# Designing a minibinder against a Seminavis robusta retrotransposon protein

The starting design is a 93-residue minibinder that rests its strands and a long loop against a retrotransposon protein from Seminavis robusta. All structures and effects described here are a structural model's predictions, plausible but untested by experiment.

The target, possibly one domain of the full protein: MWRALLDRGANVCILCKDVRVIHRYGQFIDLSGIDDHTVQNLQRATAAAYILTDHGPLIGLIHQGAAMSHGKTILSPGQLELFGCRVHNKALTVTGLDTYFVTPNGFRVPMAIQSGLPYVQLPPPTDQELSDSSIPHVYLTSPHILGFLLS

The starting design: MKKIKVKVTVKTEDGKERELEITIFIFDPKDKEPGRPPTFIDVHENGRFLGIINIYKDEKGEEYFELESGEVKESEAKQIVEKAKEAIEKAEQ

The predicted pose of the binder on its target:
Amino acid sequence: MWRALLDRGANVCILCKDVRVIHRYGQFIDLSGIDDHTVQNLQRATAAAYILTDHGPLIGLIHQGAAMSHGKTILSPGQLELFGCRVHNKALTVTGLDTYFVTPNGFRVPMAIQSGLPYVQLPPPTDQELSDSSIPHVYLTSPHILGFLLS
Amino acid sequence: MKKIKVKVTVKTEDGKERELEITIFIFDPKDKEPGRPPTFIDVHENGRFLGIINIYKDEKGEEYFELESGEVKESEAKQIVEKAKEAIEKAEQ
């Protein structure tokens, strides 16, 4: 099942096999705060996901993530919100209200609460879906730095 | 949401021509979402996605755009926006 957890404890998105890594960069980072573990030497990457929204399917592009060989993809609400996404995360077990986040250009992405935790469906796109110009491509995190913007 | 697909040719900064495929996405004005651009454009070249242009209106109702791409230059984006406006007007006739 291709579901990503939204986890406030993650300061960058973690990209696993349940999304499609489409580009890997020469930069590596160390992460902490995921399950109270430190993970070292993760490669920065861009991933694509095929996401059903309130306006049909889109290709969501997650730039500046950290690629991992196993585990579950984790979206960082902090990274999403820094780029301009708005996260509406309410526990359904308490209020019965729908949960979702909104991309910077206004697509509502539904979230499902499972055991009190918010998940988003993020299946990897096929080659045809990724190249289909009739499917909107939407950035979820900042696309800057594509390896050519030095600090 | 309305979609208009158009092939456009733009001039690069060094005077060459660049053939692009743009898809113009237009939200229904009745379908409101705070901060949503009324229109955005996906830009492709030979099937490869290059980036996004969001088109907004300022406080005076004047249009401006924000370019999200490392592979499309600002001068090219201006031409794309102009051609997109022409395509939208033609489709409304």

The binder's Phe25, Phe27 and Phe40 cover a nonpolar patch around target Phe107 and Pro136. On one side, its strands follow the target from Ser133 to Tyr139. On the other, its loop from Asp31 to Pro37 reaches target His55, Arg86, Gly106 and their neighbours. Each mutant is made from and compared with the working design, the best so far.

1. What happens when binder Asn54, on strand 4, changes to Gln? Predicted binding is reduced. Both side chains only graze target Asn105, so the contacts do not explain why the longer amide does worse.

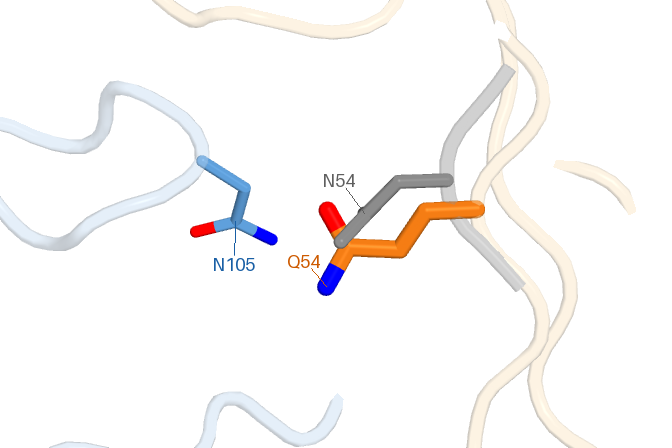
Asn54 to Gln beside target Asn105, with the old side chain gray, the new one orange and the target's residues blue. Dashes in these pictures mark polar contacts in a single prediction; the text counts only contacts that most of the models share.

2. How does Asp31 to Ser, in the binder's long loop, fare? It reduces predicted binding. Asp31 hydrogen-bonds to target His55, which the shorter, uncharged Ser hardly reaches. Binder Arg36 also loses its salt bridge to target Asp54, suggesting that the effect spreads along the loop.

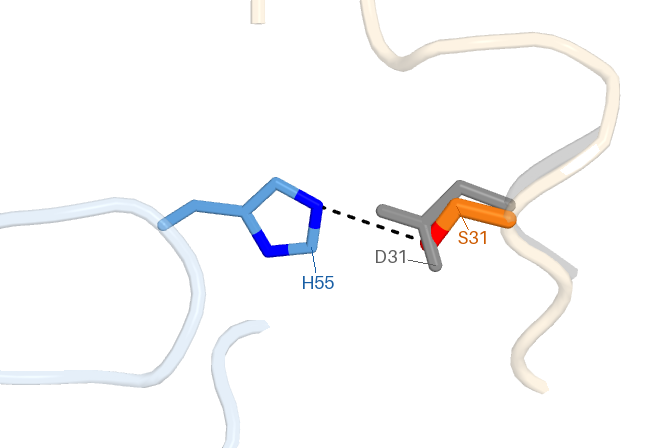
Asp31 to Ser beside target His55.

3. What does Arg36 to His do in the same loop? Predicted binding is greatly reduced. Arg36 pairs with target Asp54, lies against target Gly106 and hydrogen-bonds to its backbone. The mutant cannot be placed reliably on the target, perhaps because His lacks the reach to hold that backbone.

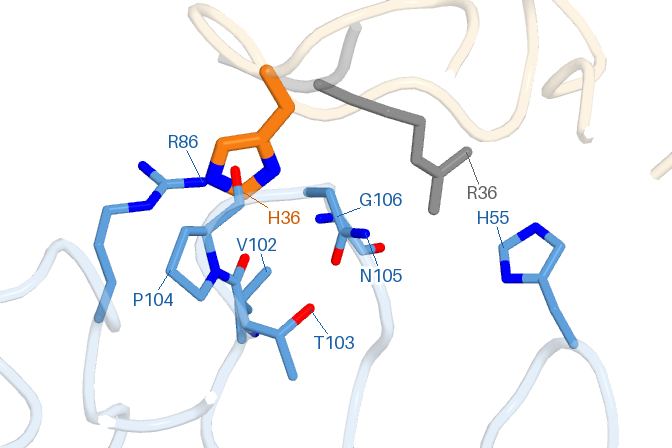
Arg36 to His near target His55, Arg86 and Val102 through Gly106.

4. What if the binder takes Met1 to His at its tip and Asp42 to Glu on strand 3? Predicted binding is sharply reduced. Met1 touches target Phe107, while Asp42 fits against target Pro136 and His137 and bonds to the His137 backbone. The mutant has no dependable bound arrangement, and either replacement could be responsible.

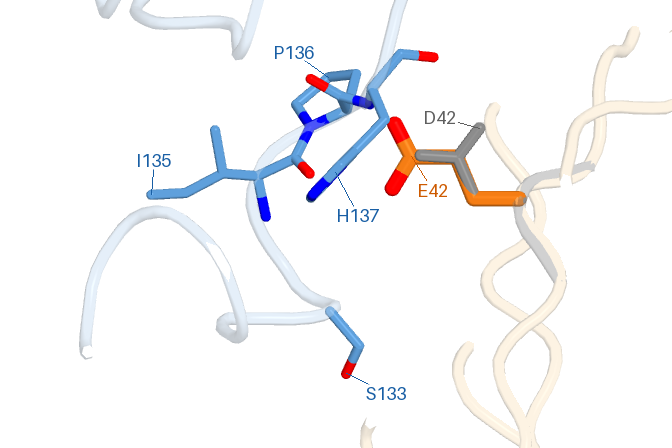
Asp42 to Glu, overlaid on the working design's pose, near target Pro136 and His137.

5. How do Lys5 to Ser on binder strand 1 and His44 to Phe on strand 3 work together? They greatly reduce predicted binding. Both original residues meet target Ser133, Lys5 through a hydrogen bond. Ser may be too short to keep that bond, but the mutant's placement is uncertain and the two effects cannot be separated.

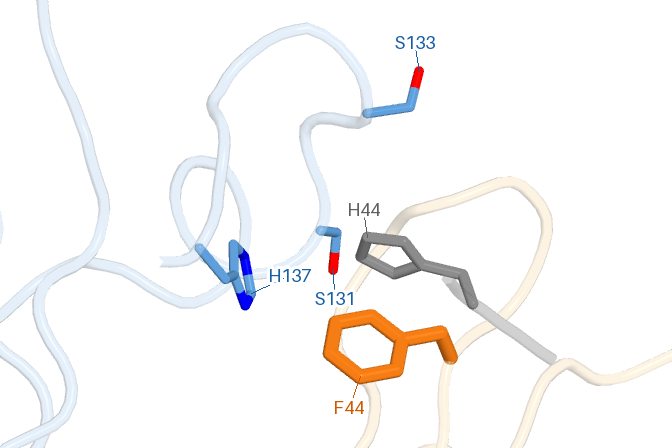
His44 to Phe near target Ser131, Ser133 and His137.

6. What follows from Phe40 to Leu and Phe49 to Thr, on binder strands 3 and 4? Predicted binding is much reduced. Phe40 covers target Phe107 and Pro136, and Phe49 lies against target Leu61, His137 and Tyr139. No trustworthy complex emerges, possibly because removing both rings leaves too little nonpolar surface.

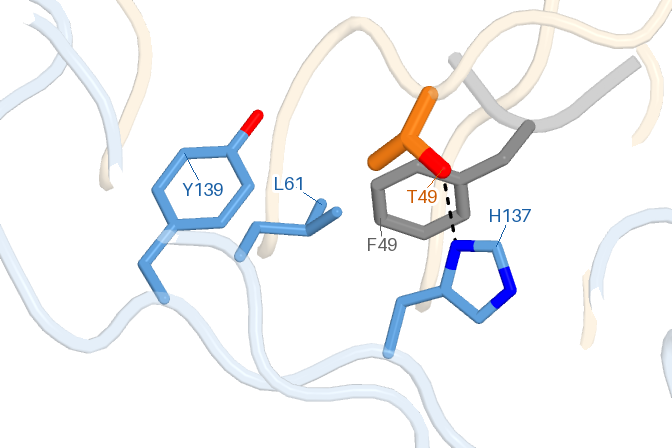
Phe49 to Thr near target Leu61, His137 and Tyr139.

7. What about binder Lys5 to Leu together with Glu33 to Ser in the long loop? The pair strongly reduces predicted binding. Leu cannot make the side-chain hydrogen bond from Lys5 to target Ser133. Ser has neither the charge with which Glu33 pairs with target Arg86 and Arg108 nor its length for touching target Val102 and Gly106. With the mutant's position unresolved, it is unclear which loss matters.

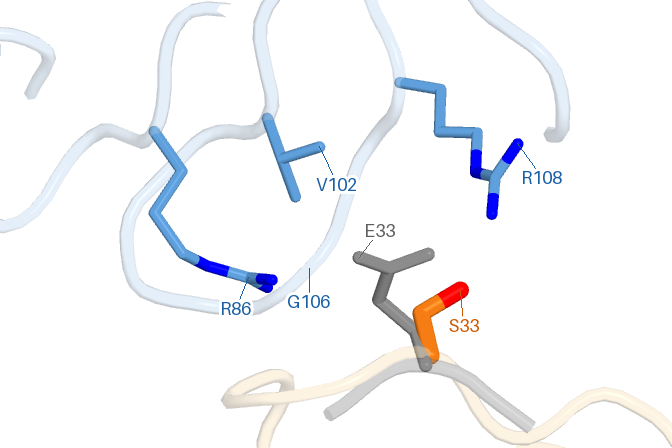
Glu33 to Ser, overlaid on the working design's pose, near target Arg86, Val102, Gly106 and Arg108.

8. How does binder Asp42 to Tyr turn out? Predicted binding is greatly reduced. The small Asp sits close enough to bond with the backbone of target His137. A bulky ring probably fits poorly there, although the model gives no reliable complex to inspect.

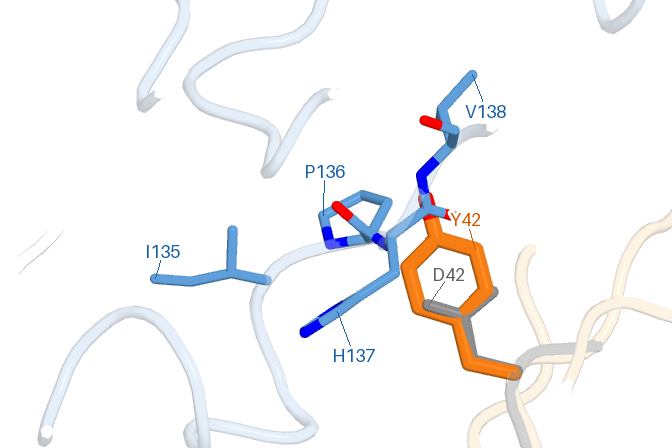
Asp42 to Tyr, overlaid on the working design's pose, near target Ile135 through Val138.

9. What comes of Gly35 to Ala in the binder's long loop? It sharply reduces predicted binding. Gly35 only brushes target Pro104, and Ala only brushes target Arg86, but neighbouring binder Pro34 loses its backbone hydrogen bond to Arg86. Glycine allows backbone angles that other residues resist, so the added methyl group may reshape the loop.

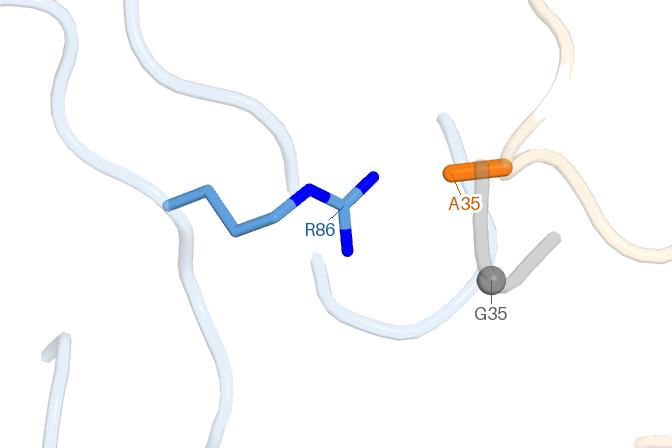
Gly35 to Ala beside target Arg86.

10. What does Phe27 to Trp do, just beyond binder strand 2? Predicted binding is improved, and this mutant becomes the working design. Trp keeps the contacts with target His55 and Phe107, adds target Gly106 and hydrogen-bonds to the backbone of target Asn105. Its larger surface and ring NH, which Phe lacks, likely explain the gain. Binder Phe40 now touches target Asn105, and binder Glu68 meets target Phe83. The salt bridge from binder Arg36 to target Asp54 disappears, so it seems dispensable.

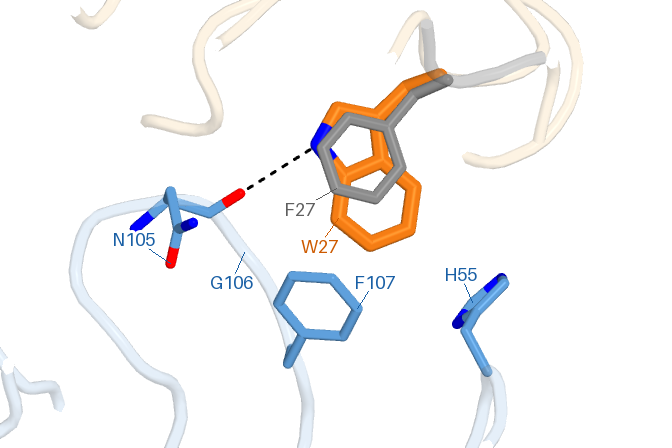
Phe27 to Trp near target His55, Asn105, Gly106 and Phe107.

11. With Trp27 in place, how does the binder respond to His44 to Thr and Phe49 to Tyr? Predicted binding is greatly reduced. His44 rests against target Ser133 and His137, and Phe49 against target Leu61, His137 and Tyr139. Losing the ring at 44 or burying a hydroxyl at 49 could be costly, but the mutant's placement is too uncertain to tell.

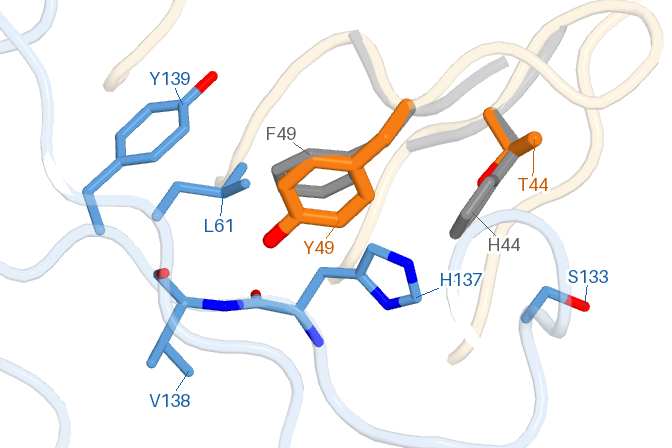
His44 to Thr and Phe49 to Tyr, overlaid on the working design's pose, near target Leu61, Ser133, His137 and Tyr139.

12. What if the binder carries both Phe25 to Tyr, on strand 2, and Trp27 to Tyr? This strongly reduces predicted binding. Phe25 covers target Pro136, and Trp27 engages target His55 and Asn105 through Phe107. The model cannot settle on a complex, suggesting that an aromatic ring alone is not enough at one or both positions.

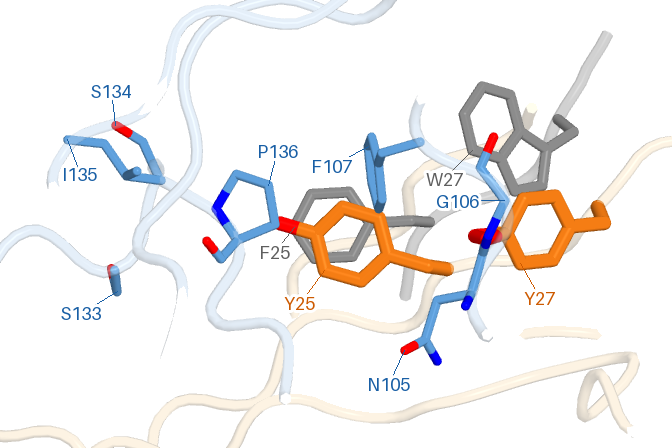
Phe25 to Tyr and Trp27 to Tyr near target Asn105 through Phe107 and Ser133 through Pro136.

13. How do binder Lys5 to Val and Asp42 to Glu fare together? Predicted binding is much reduced. Glu keeps the bond to the backbone of target His137, whereas Val gives up target Ser133 and finds no lasting partner. Binder Lys3 and Thr23 lose their bonds to the backbone of target Ser134 and Ser133, and binder Phe40 leaves target Pro136. This edge of the interface appears to loosen, through either replacement or both.

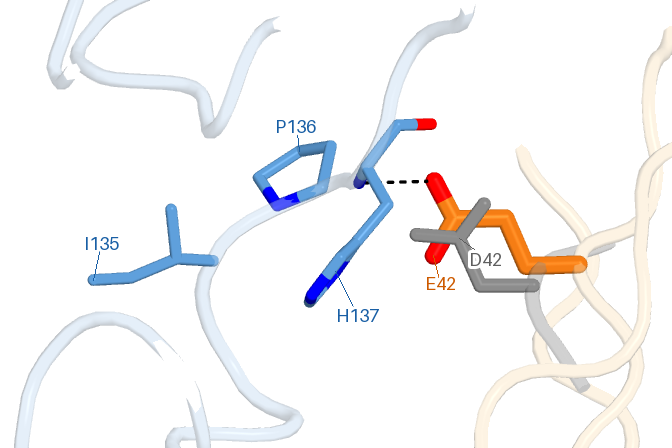
Asp42 to Glu near target Ile135, Pro136 and His137.

14. What does binder Phe25 to Tyr do alone? It greatly reduces predicted binding. The ring still meets target Pro136, but binder Phe40 no longer does, and binder Thr23 loses its bond to the backbone of target Ser133. The added hydroxyl probably needs room or a polar partner and shifts the neighbouring contacts.

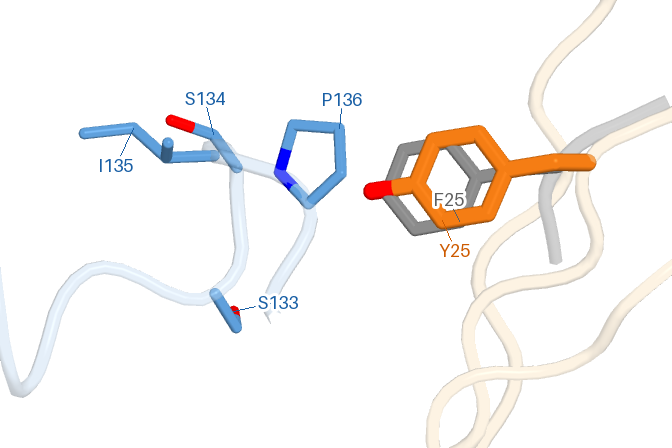
Phe25 to Tyr near target Ser133 through Pro136.

15. What results from Pro34 to Phe in the binder's loop, with Asn54 to His on strand 4? Predicted binding is sharply reduced. Phe34 leans on target Arg108, but the backbone bond to target Arg86 is gone, while His54, like Asn, only skims target Asn105. Binder Glu33 loses target Arg86 and Val102, and binder Arg36 no longer lies against target Gly106. New contacts elsewhere with target Asn105 and Tyr139 do not compensate. Rigid proline may hold the loop in shape, though its effect is not isolated.

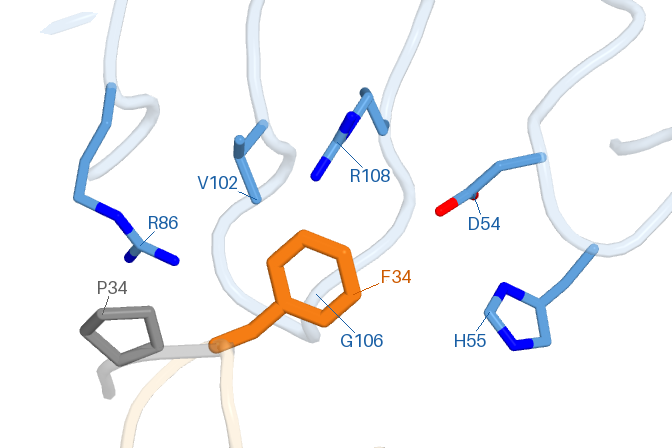
Pro34 to Phe near target Arg86, Val102, Gly106 and Arg108.

16. What about Phe25 to Leu with Phe40 to Ser, on binder strands 2 and 3? Together they greatly reduce predicted binding. Both rings touch target Pro136, and Phe40 also reaches target Asn105 and Phe107. Smaller side chains would likely leave this patch poorly covered, and no reliable complex is found.

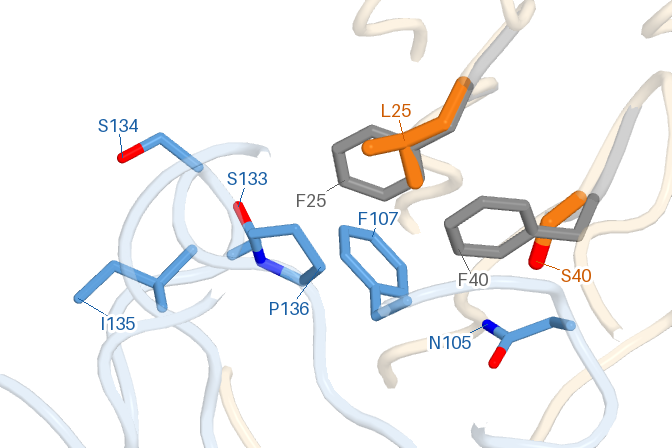
Phe25 to Leu and Phe40 to Ser, overlaid on the working design's pose, near target Asn105, Phe107 and Pro136.

17. How do Glu33 to Leu in the binder's loop and Glu68 to Gln on strand 5 turn out? They improve predicted binding, and both join the working design. Leu33 gives up the salt bridges to target Arg86 and Arg108 but stays against target Val102. Gln68 keeps target Phe83 and lets go of Tyr139. Uncharged side chains may suit these nonpolar partners, and salt bridges exposed to water often add little, but neither replacement can be credited alone.

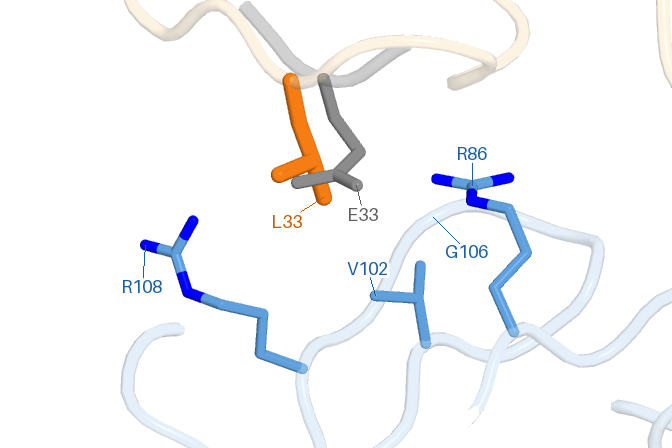
Glu33 to Leu near target Arg86, Val102, Gly106 and Arg108.

18. What happens with His44 to Phe and Phe49 to Val, on binder strands 3 and 4? Predicted binding is improved, and the working design takes both. Phe44 keeps the contacts with target Ser133 and His137, while Val49 retains His137 but loses target Leu61 and Tyr139. Binder Gly51 gains a backbone hydrogen bond to Tyr139, binder Ile52 now touches that residue too, and binder Asn54 meets target Asn105. Binder Lys5 sits less closely against Ser133 but keeps its hydrogen bond. The smaller Val may let strand 4 approach the target, though the two replacements' shares are unknown.

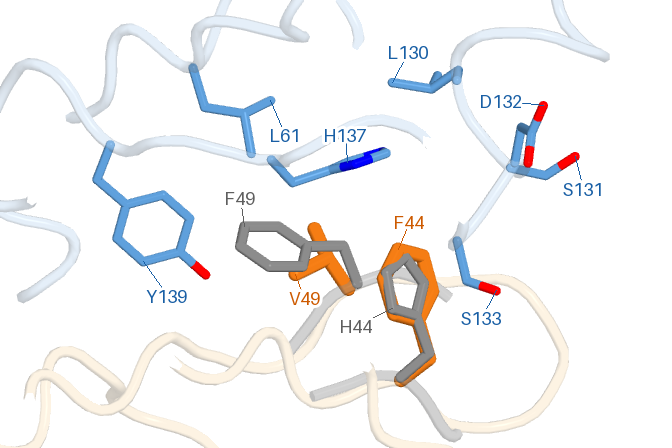
His44 to Phe and Phe49 to Val near target Leu61, Ser133, His137 and Tyr139.

The best design overall carries Phe27 to Trp, Glu33 to Leu, His44 to Phe, Phe49 to Val and Glu68 to Gln. Its predicted binding is greatly improved over the start, and its interface is modelled with confidence.

Its sequence: MKKIKVKVTVKTEDGKERELEITIFIWDPKDKLPGRPPTFIDVFENGRVLGIINIYKDEKGEEYFELQSGEVKESEAKQIVEKAKEAIEKAEQ

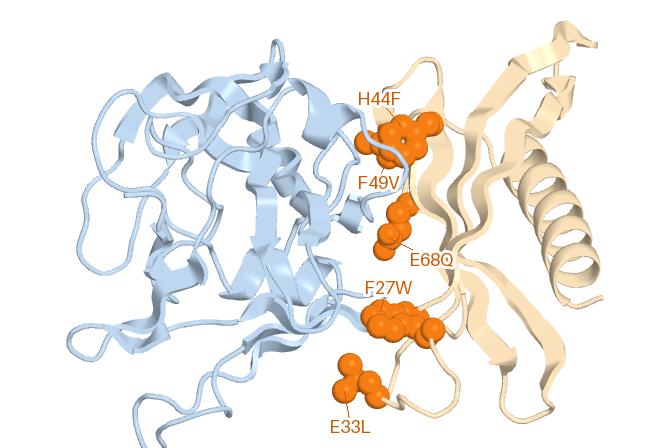
The final complex, with the target pale blue, the binder pale orange and the side chains that differ from the start as orange spheres.

Against this target, the predictions favor an aromatic centre over target Phe107 and Pro136, with Phe at binder positions 25 and 40 and a Trp at 27 that also bonds to the backbone of target Asn105. Around it they favor hydrogen bonds from binder Lys3, Lys5, Thr23 and Asp42 to the target stretch from Ser133 to His137, and a binder loop that keeps Asp31, Pro34, Gly35 and Arg36. On the evidence of paired replacements, they also favor uncharged Leu33 with Gln68, and Phe44 with a small Val49. The binder changes to avoid are a hydroxyl on the ring at 25, a bulky ring at 42, a side chain at 35 and shorter residues at 31 or 36. Replacing Lys5, shrinking Phe40 or lengthening Asp42 to Glu also looks risky, though each is seen only alongside another replacement.